Tuning a nanobody against an archaeal DUF1893 protein

The target is a DUF1893 domain-containing protein from a Candidatus Bathyarchaeota archaeon, and the binder is a nanobody. Every structure and binding outcome here is a prediction from computer models of the pair, not a measurement.

Target sequence: MPRSYTWLMKVLEDEELELVIAKDNNIIYRGRGEGIRPLIDAIDTIGLNDLRGAILADRVVGLAASYLVTYAGFSEVHGLIVSRSAASFLESRGITLYWMEMVDAILDRSRSSLCPFEKLALKARSPREFYLTLRKQSIR

Starting nanobody: QVQLQESGGGLVQAGGSLRLSCVASGRTDILDKMVWFRQAPGKERKFVAAIRGSSTRYAESVKGRFTISRDNAKNTVHLQMNSLKPEDTAVYYCHSRQIYTYYSYWGKGTQVTVSS

Predicted structure:
């Protein structure tokens, strides 16, 4: 019985969180908010050394989130909604992915074009460059 | 695009009842489930109840006392709160996530105060 993703996704759903992070079968972070802010906050609060090898459960995983996942060194991601570009990127980086629903793209608020974070991710040359860009812009 | 507005809060004695309403306006077709949260002074915002279609879910601390329901014709969700206790005192927020995006919406909240 795969313990790590079943119980973690249940916590995400039961507590209506945006993300939950576990390491060594212990929850180390519960994220609230919107956008990619909760994942940025987790990186800034916990730090890369403690995040390396952790497991993420997240509601929406687009290319932007997948860059932060890669930068932070997560080993495994469970997404409720995952974009095809995120799935492709995570696979190319050897990060294990489970998903409930696969979508073509993460759209903006009007659903007429890509989410601005997704557009920004497309311009970035690496996960590290993407993280530094977000940090410099103080994106909320 | 979307606004959520709560109403129905107030002061009530322990054992009493209140009925909260959350009216959604604008592009409501893009919303997922409707969720009630509450926040007591100095505490984190906590899940209370959720409704998606006919499916409902409740926090253990309110199960059996609170009932969430939806009036789709009026784009309104209700929270019937019975057998109120002082620990139910909080600002109650209506929340919904926009389907397939990173975005969500919050109401401004309505104060519920339960006196002993």
């Amino acid at each position: 019985m795969p313990r790590s993703y079943t119980w973690l996704m249940k916590v995400l759903e039961d507590e209506e969180l945006e993300l939950v992070i576990a390491k060594d079968n212990n929850i180390i972070y519960r994220g609230r908010g919107e956008g990619i802010r909760p994942l940025i906050d987790a990186i800034d609060t916990i730090g890369l050394n403690d995040l390396r090898g952790a497991i993420l459960a997240d509601r929406v995983v687009g290319l932007a989130a997948s860059y932060l996942v890669t930068y932070a060194g997560f080993s495994e991601v469970h997404g409720l909604i995952v974009s095809r570009s995120a799935a492709s990127f995570l696979e190319s980086r050897g990060i294990t992915l489970y998903w409930m629903e696969m979508v073509d793209a993460i759209l903006d608020r009007s659903r007429s074009s890509l989410c601005p974070f997704e557009k920004l991710a497309l311009k970035a040359r690496s996960p590290r460059e993407f993280y530094l860009t977000l940090r410099k812009q103080s994106i909320r | 695009q979307v606004q959520l507005q709560e109403s129905g809060g107030g002061l009530v004695q322990a054992g009493g009842s209140l009925r909260l309403s959350c009216v959604a306006s604008g592009r409501t077709d893009i919303l997922d489930k409707m969720v009630w949260f509450r926040q007591a002074p100095g505490k984190e915002r906590k899940f209370v109840a959720a409704i998606r279609g006919s499916s409902t879910r409740y926090a253990e601390s309110v199960k059996g006392r609170f009932t969430i329901s939806r009036d789709n014709a009026k784009n309104t969700v209700h929270l019937q709160m019975n057998s109120l206790k002082p620990e139910d005192t909080a600002v109650y927020y209506c929340h919904s996530r926009q389907i397939y995006t990173y975005y969500s919406y919050w109401g401004k909240g309505t104060q519920v105060t339960v006196s002993s």

Numbering runs sequentially along each chain. The site on the target includes an acidic stretch from E13 to E18, a loop from R32 to G35, the neighbors R59 and V60, a strand patch of I81, E101 and V103, and a loop from I106 to R111.

At the start, the nanobody's K33 (CDR1), R57 (CDR2) and R97 (CDR3) form salt bridges with the acidic stretch, while its V35, F37 and F47 rest against target E16. Its Y100, in CDR3, lies on the strand patch. Each design is compared with the working design, the best so far, which begins as the starting nanobody.

Does T101I strengthen the nanobody's hold on the target? This CDR3 threonine only grazes target V60, I106, L107, D108 and R111.

Prediction: No, binding gets much weaker. The model finds no reliable way to seat the variant. Isoleucine replaces a hydroxyl with a larger, greasy group, which may not fit here.

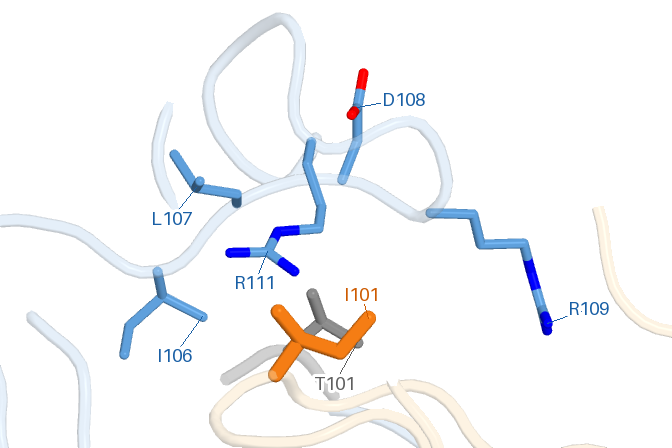
T101I beside target I106 to R109 and R111, with the old side chain gray, the new one orange and target residues blue, as in all close-ups. The close-ups each come from a single predicted structure, whose polar contacts are dashed; a bond that most other predictions lack is treated as absent in the text.

Would T101W, which puts tryptophan at that same lightly touching position, make binding worse or better?

Prediction: Far worse. Again no convincing complex forms. Two larger hydrophobic replacements suggest that light contact does not mean spare room, or that threonine helps shape the loop.

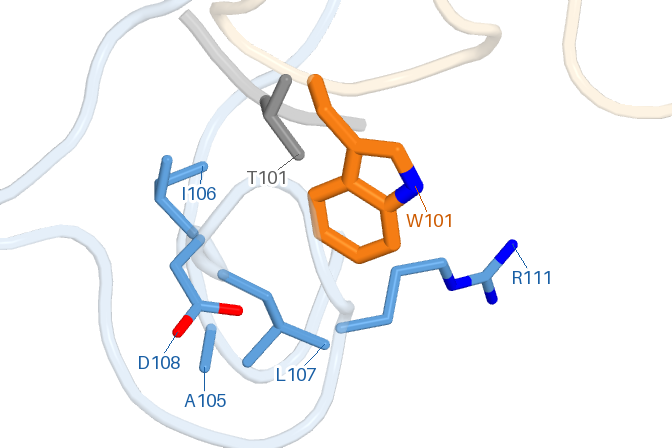
T101W with target A105 to D108 and R111.

Does Y102T enhance affinity? This CDR3 tyrosine makes a backbone-to-backbone hydrogen bond with target G35, packs against G35, I36, V60, I106 and C115, and hydrogen bonds to E118 and the G62 backbone.

Prediction: No, affinity is diminished. Threonine keeps only the packing against G35 and V60, and nanobody Q98 stops leaning on target R109. Losing both the ring's contacts and the backbone bond may account for the drop.

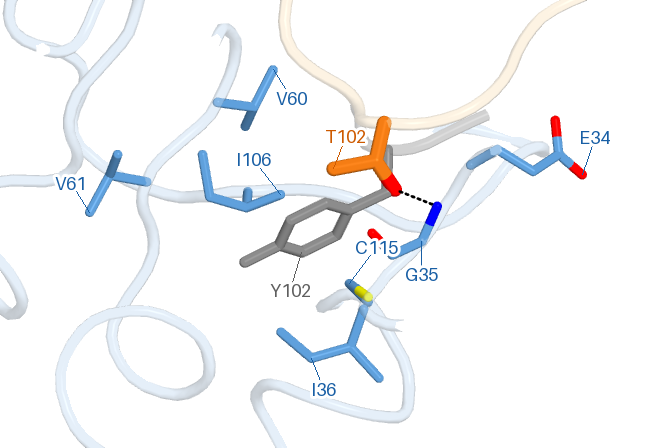
Y102T with target E34 to I36, V60, V61, I106 and C115.

What does R57N + Y102F do to affinity? Nanobody R57 forms a salt bridge with target E16, packs against D14 and E16, and hydrogen bonds to the E13 and D14 backbones. Y102 has the contacts just described.

Prediction: It lowers it sharply, leaving no dependable pose. Asparagine lacks arginine's charge and reach, and phenylalanine lacks tyrosine's hydroxyl. Either loss could be responsible.

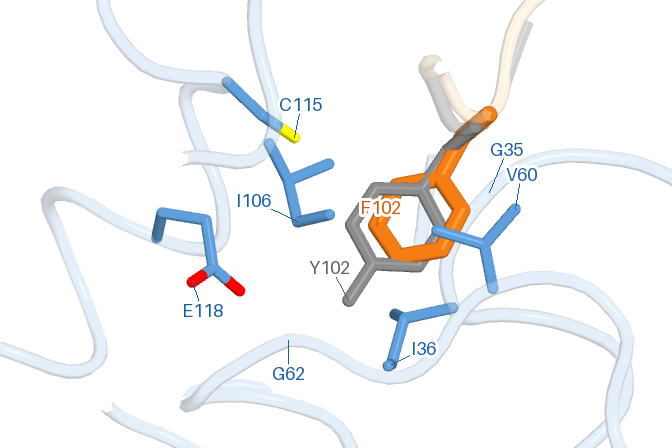
Y102F with target G35, I36, V60, G62, I106, C115 and E118.

Would an R57H + Y105D variant lose its grip? R57 holds the acidic stretch, while Y105 in CDR3 lies against target R109 and hydrogen bonds to it.

Prediction: Yes, its grip loosens greatly, and the model cannot place it with confidence. Histidine is shorter than arginine and mostly neutral, and aspartate gives up a ring. Both designs lacking R57 suggest that it matters, but neither isolates it.

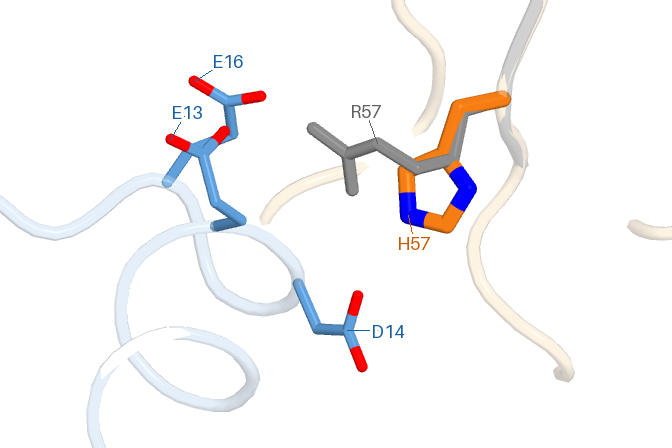
R57H, overlaid on the earlier design's pose, with target E13, D14 and E16.

How does S104R affect binding? This CDR3 serine hydrogen bonds to target E34 through both its backbone and its side chain.

Prediction: It enhances binding, and S104R joins the working design. Arginine keeps the backbone bond, packs against E18 and E34, and adds a salt bridge to E18. A long, positive side chain probably suits this pair of glutamates. Elsewhere, framework Q1 meets target R109 and the backbone of framework R45 bonds to target R32, while nanobody Y102 loses touch with I36 and G62.

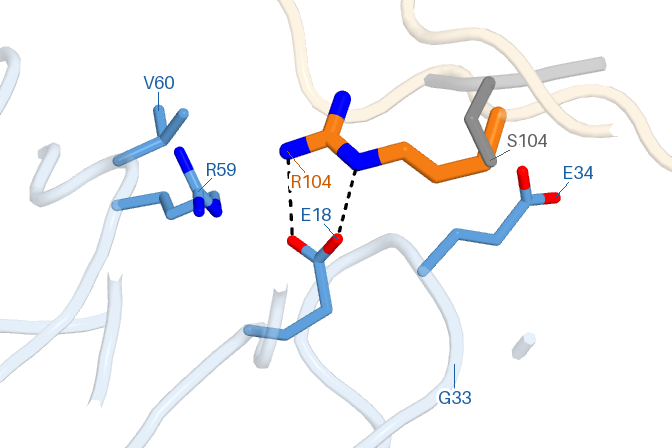
S104R with target E18, G33, E34, R59 and V60.

Does G53D + Y102V strengthen the hold? G53, in CDR2, has no steady target contact. Y102 now has its backbone bond to target G35 and packs against G35, V60, I106 and C115.

Prediction: Yes, it strengthens binding, and both mutations are carried forward. D53 makes no steady contact either. Valine gives up I106 and C115 but keeps the G35 and V60 packing and, unlike threonine earlier, the backbone bond. The ring therefore seems dispensable in this background. The contacts do not explain the gain, and neither mutation can be credited alone.

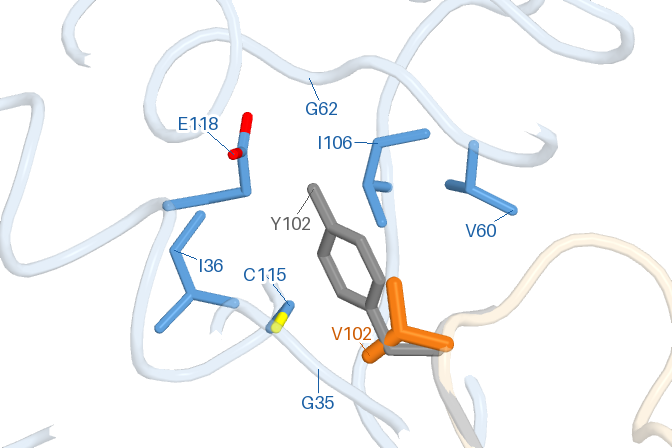
Y102V with target G35, I36, V60, G62, I106, C115 and E118.

Would V102P + R104H make binding worse or better? V102 bonds to the target's G35 backbone and packs against G35 and V60, while R104 spans target E18 and E34.

Prediction: Far worse. Proline adds contact with I106 but, having no backbone NH, loses the G35 bond. Histidine hydrogen bonds to E18, G33 and E34 but forms no salt bridge. Nanobody I99 gains a backbone bond to target R111, while R45, F47 and R97 each lose a contact. Either mutation could be unsettling the interface.

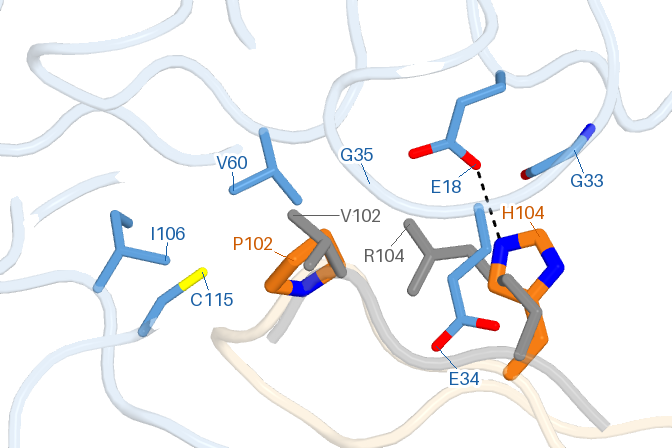
V102P + R104H with target E18, G33 to G35, V60, I106 and C115.

Does R104T enhance affinity? It replaces only the arginine that pairs with target E18 and lies along E34.

Prediction: No, affinity is greatly diminished. Threonine hydrogen bonds to E34 but no longer reaches E18. The I99 bond to target R111 appears again, but V102 loses its G35 bond, and R45 and F47 let go of target R32 and E15. Arginine may thus help seat its neighbors as well as supply charge.

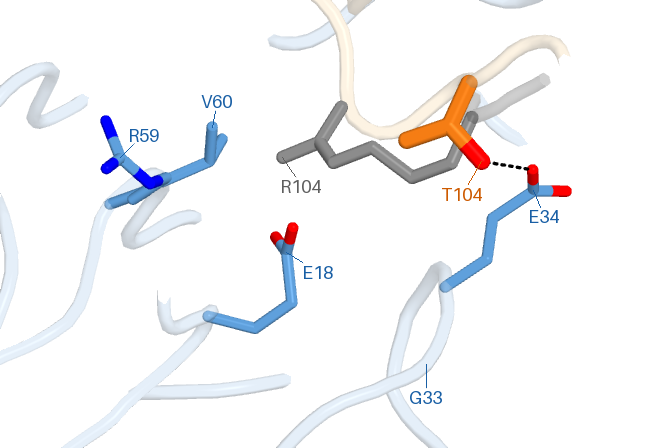
R104T with target E18, G33, E34, R59 and V60.

What does V102W do to affinity? The valine sits against target G35 and V60, with its backbone bonded to G35.

Prediction: It lowers it sharply. No trustworthy complex emerges. Tyrosine fits here in earlier designs, so the problem may be tryptophan's wider double ring rather than aromatic character itself.

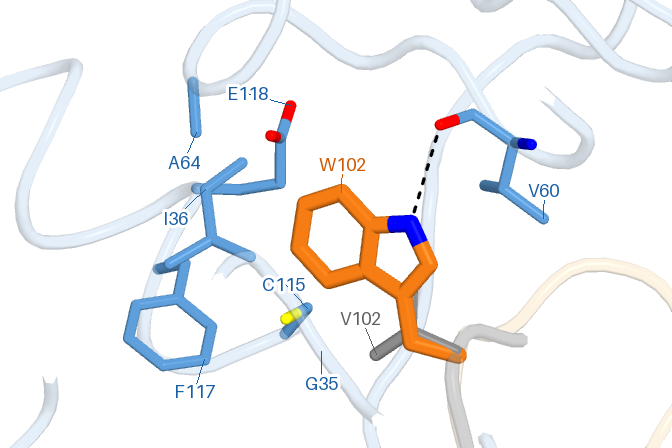
V102W with target G35, I36, V60, A64, C115, F117 and E118.

Would a V102A + Y103N variant lose its grip? V102 covers target G35 and V60, and its CDR3 neighbor Y103 packs against target D108 and R109.

Prediction: Yes, its grip loosens greatly, with no settled pose. Shrinking both side chains plausibly removes too much packing surface, though their separate effects are unknown.

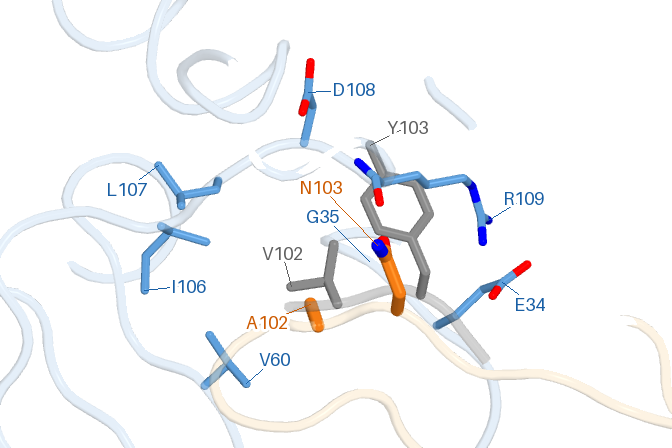
V102A + Y103N with target E34, G35, V60 and I106 to R109.

How does I99P affect binding? This CDR3 isoleucine only brushes target R111.

Prediction: It enhances binding, and I99P enters the working design. The backbone carbonyl of P99 accepts a hydrogen bond from R111. That bond also appears in two much weaker designs, so it is unlikely to be the whole story. Proline's rigid ring may hold the loop in a shape suited to binding.

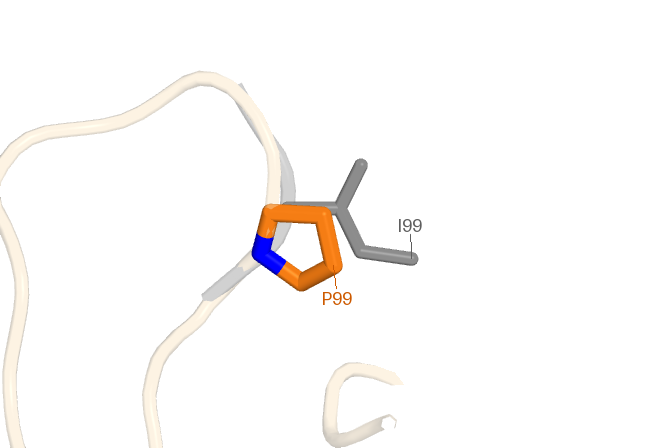
I99P, with no target residue near enough to draw.

Does Q98F strengthen the hold? This CDR3 glutamine hydrogen bonds to the backbone of target R109.

Prediction: No, binding gets much weaker, and the model offers no credible placement. Phenylalanine's side chain cannot make that hydrogen bond, and its ring may also crowd the target's loop.

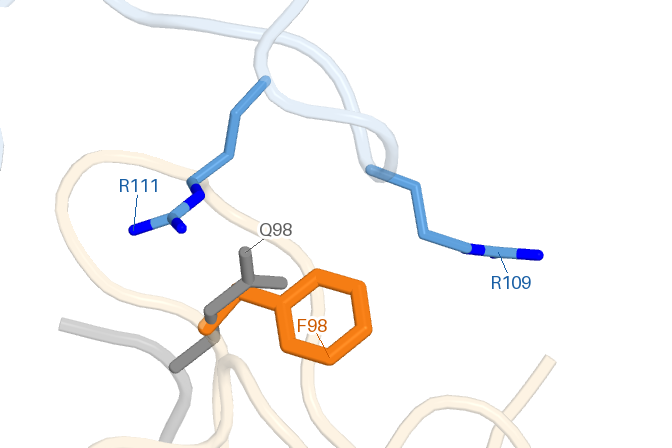
Q98F with target R109 and R111.

Would R104S make binding worse or better? It restores the original serine in place of the arginine touching target E18 and E34.

Prediction: Worse. Only the backbone bond to E34 remains, and nanobody K33 now sits near target R59, a like charge. Together with the threonine result, this supports the value of reaching E18 with a positive charge.

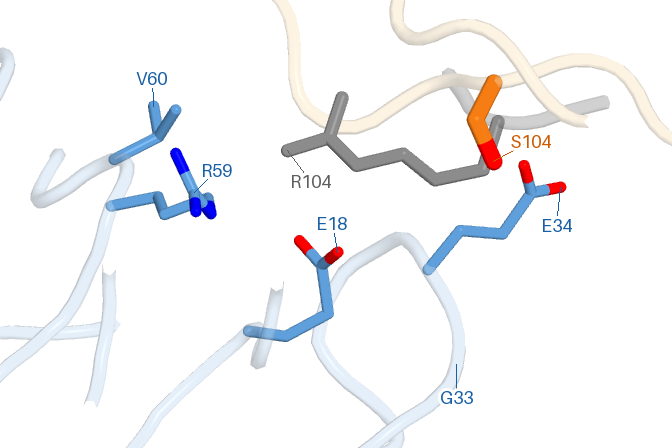
R104S with target E18, G33, E34, R59 and V60.

Does P99S enhance affinity? The proline's contact is its backbone hydrogen bond to target R111.

Prediction: No, affinity is diminished. Serine loses the bond and only skims R111, much as isoleucine did. Both allow more backbone freedom than proline, which fits the idea that rigidity helps here.

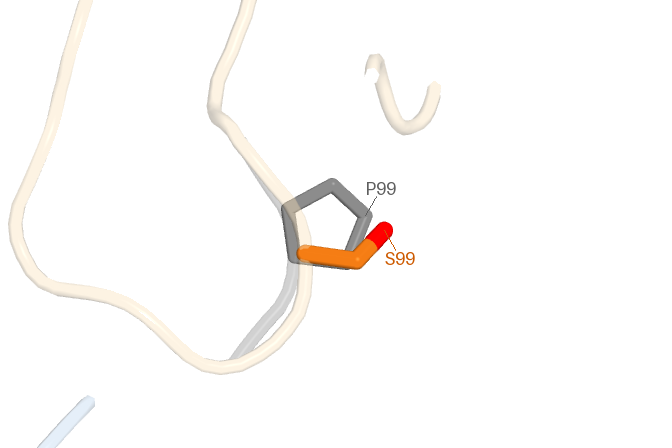
P99S, with no target residue near enough to draw.

The best design overall is G53D + I99P + Y102V + S104R. It is predicted to bind far better than the starting nanobody, with a confidently modeled interface.

Final nanobody: QVQLQESGGGLVQAGGSLRLSCVASGRTDILDKMVWFRQAPGKERKFVAAIRDSSTRYAESVKGRFTISRDNAKNTVHLQMNSLKPEDTAVYYCHSRQPYTVYRYWGKGTQVTVSS

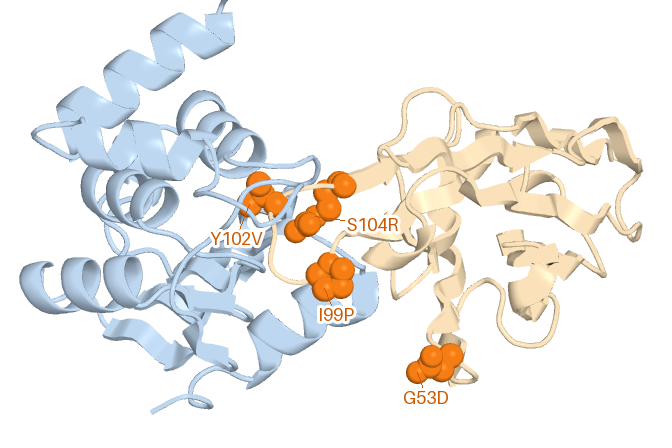
The final complex, with the target pale blue, the nanobody pale orange and the mutated side chains as orange spheres.

So what does this target want? The predictions favor long, positive side chains facing its acidic stretch: nanobody K33, R57 and R97 around target E16, and R104 reaching E18. Of these, only R104 is tested alone. Nanobody V35, F37 and F47 pack against the same stretch, and E44 and R45 hold target R32.

In CDR3, the predictions favor a hydrogen-bonding glutamine at 98, a rigid proline at 99 and a small threonine at 101. Position 102 does well with its backbone bonded to target G35 and a side chain, such as valine, resting on V60. Tyrosines at 100, 103 and 105 meet the strand patch and the loop around target R109, though none is changed alone and the role of D53 remains unresolved. On this computed evidence, avoid larger hydrophobic residues at 98 and 101, tryptophan at 102, and short neutral residues at 104, and be wary of giving up R57.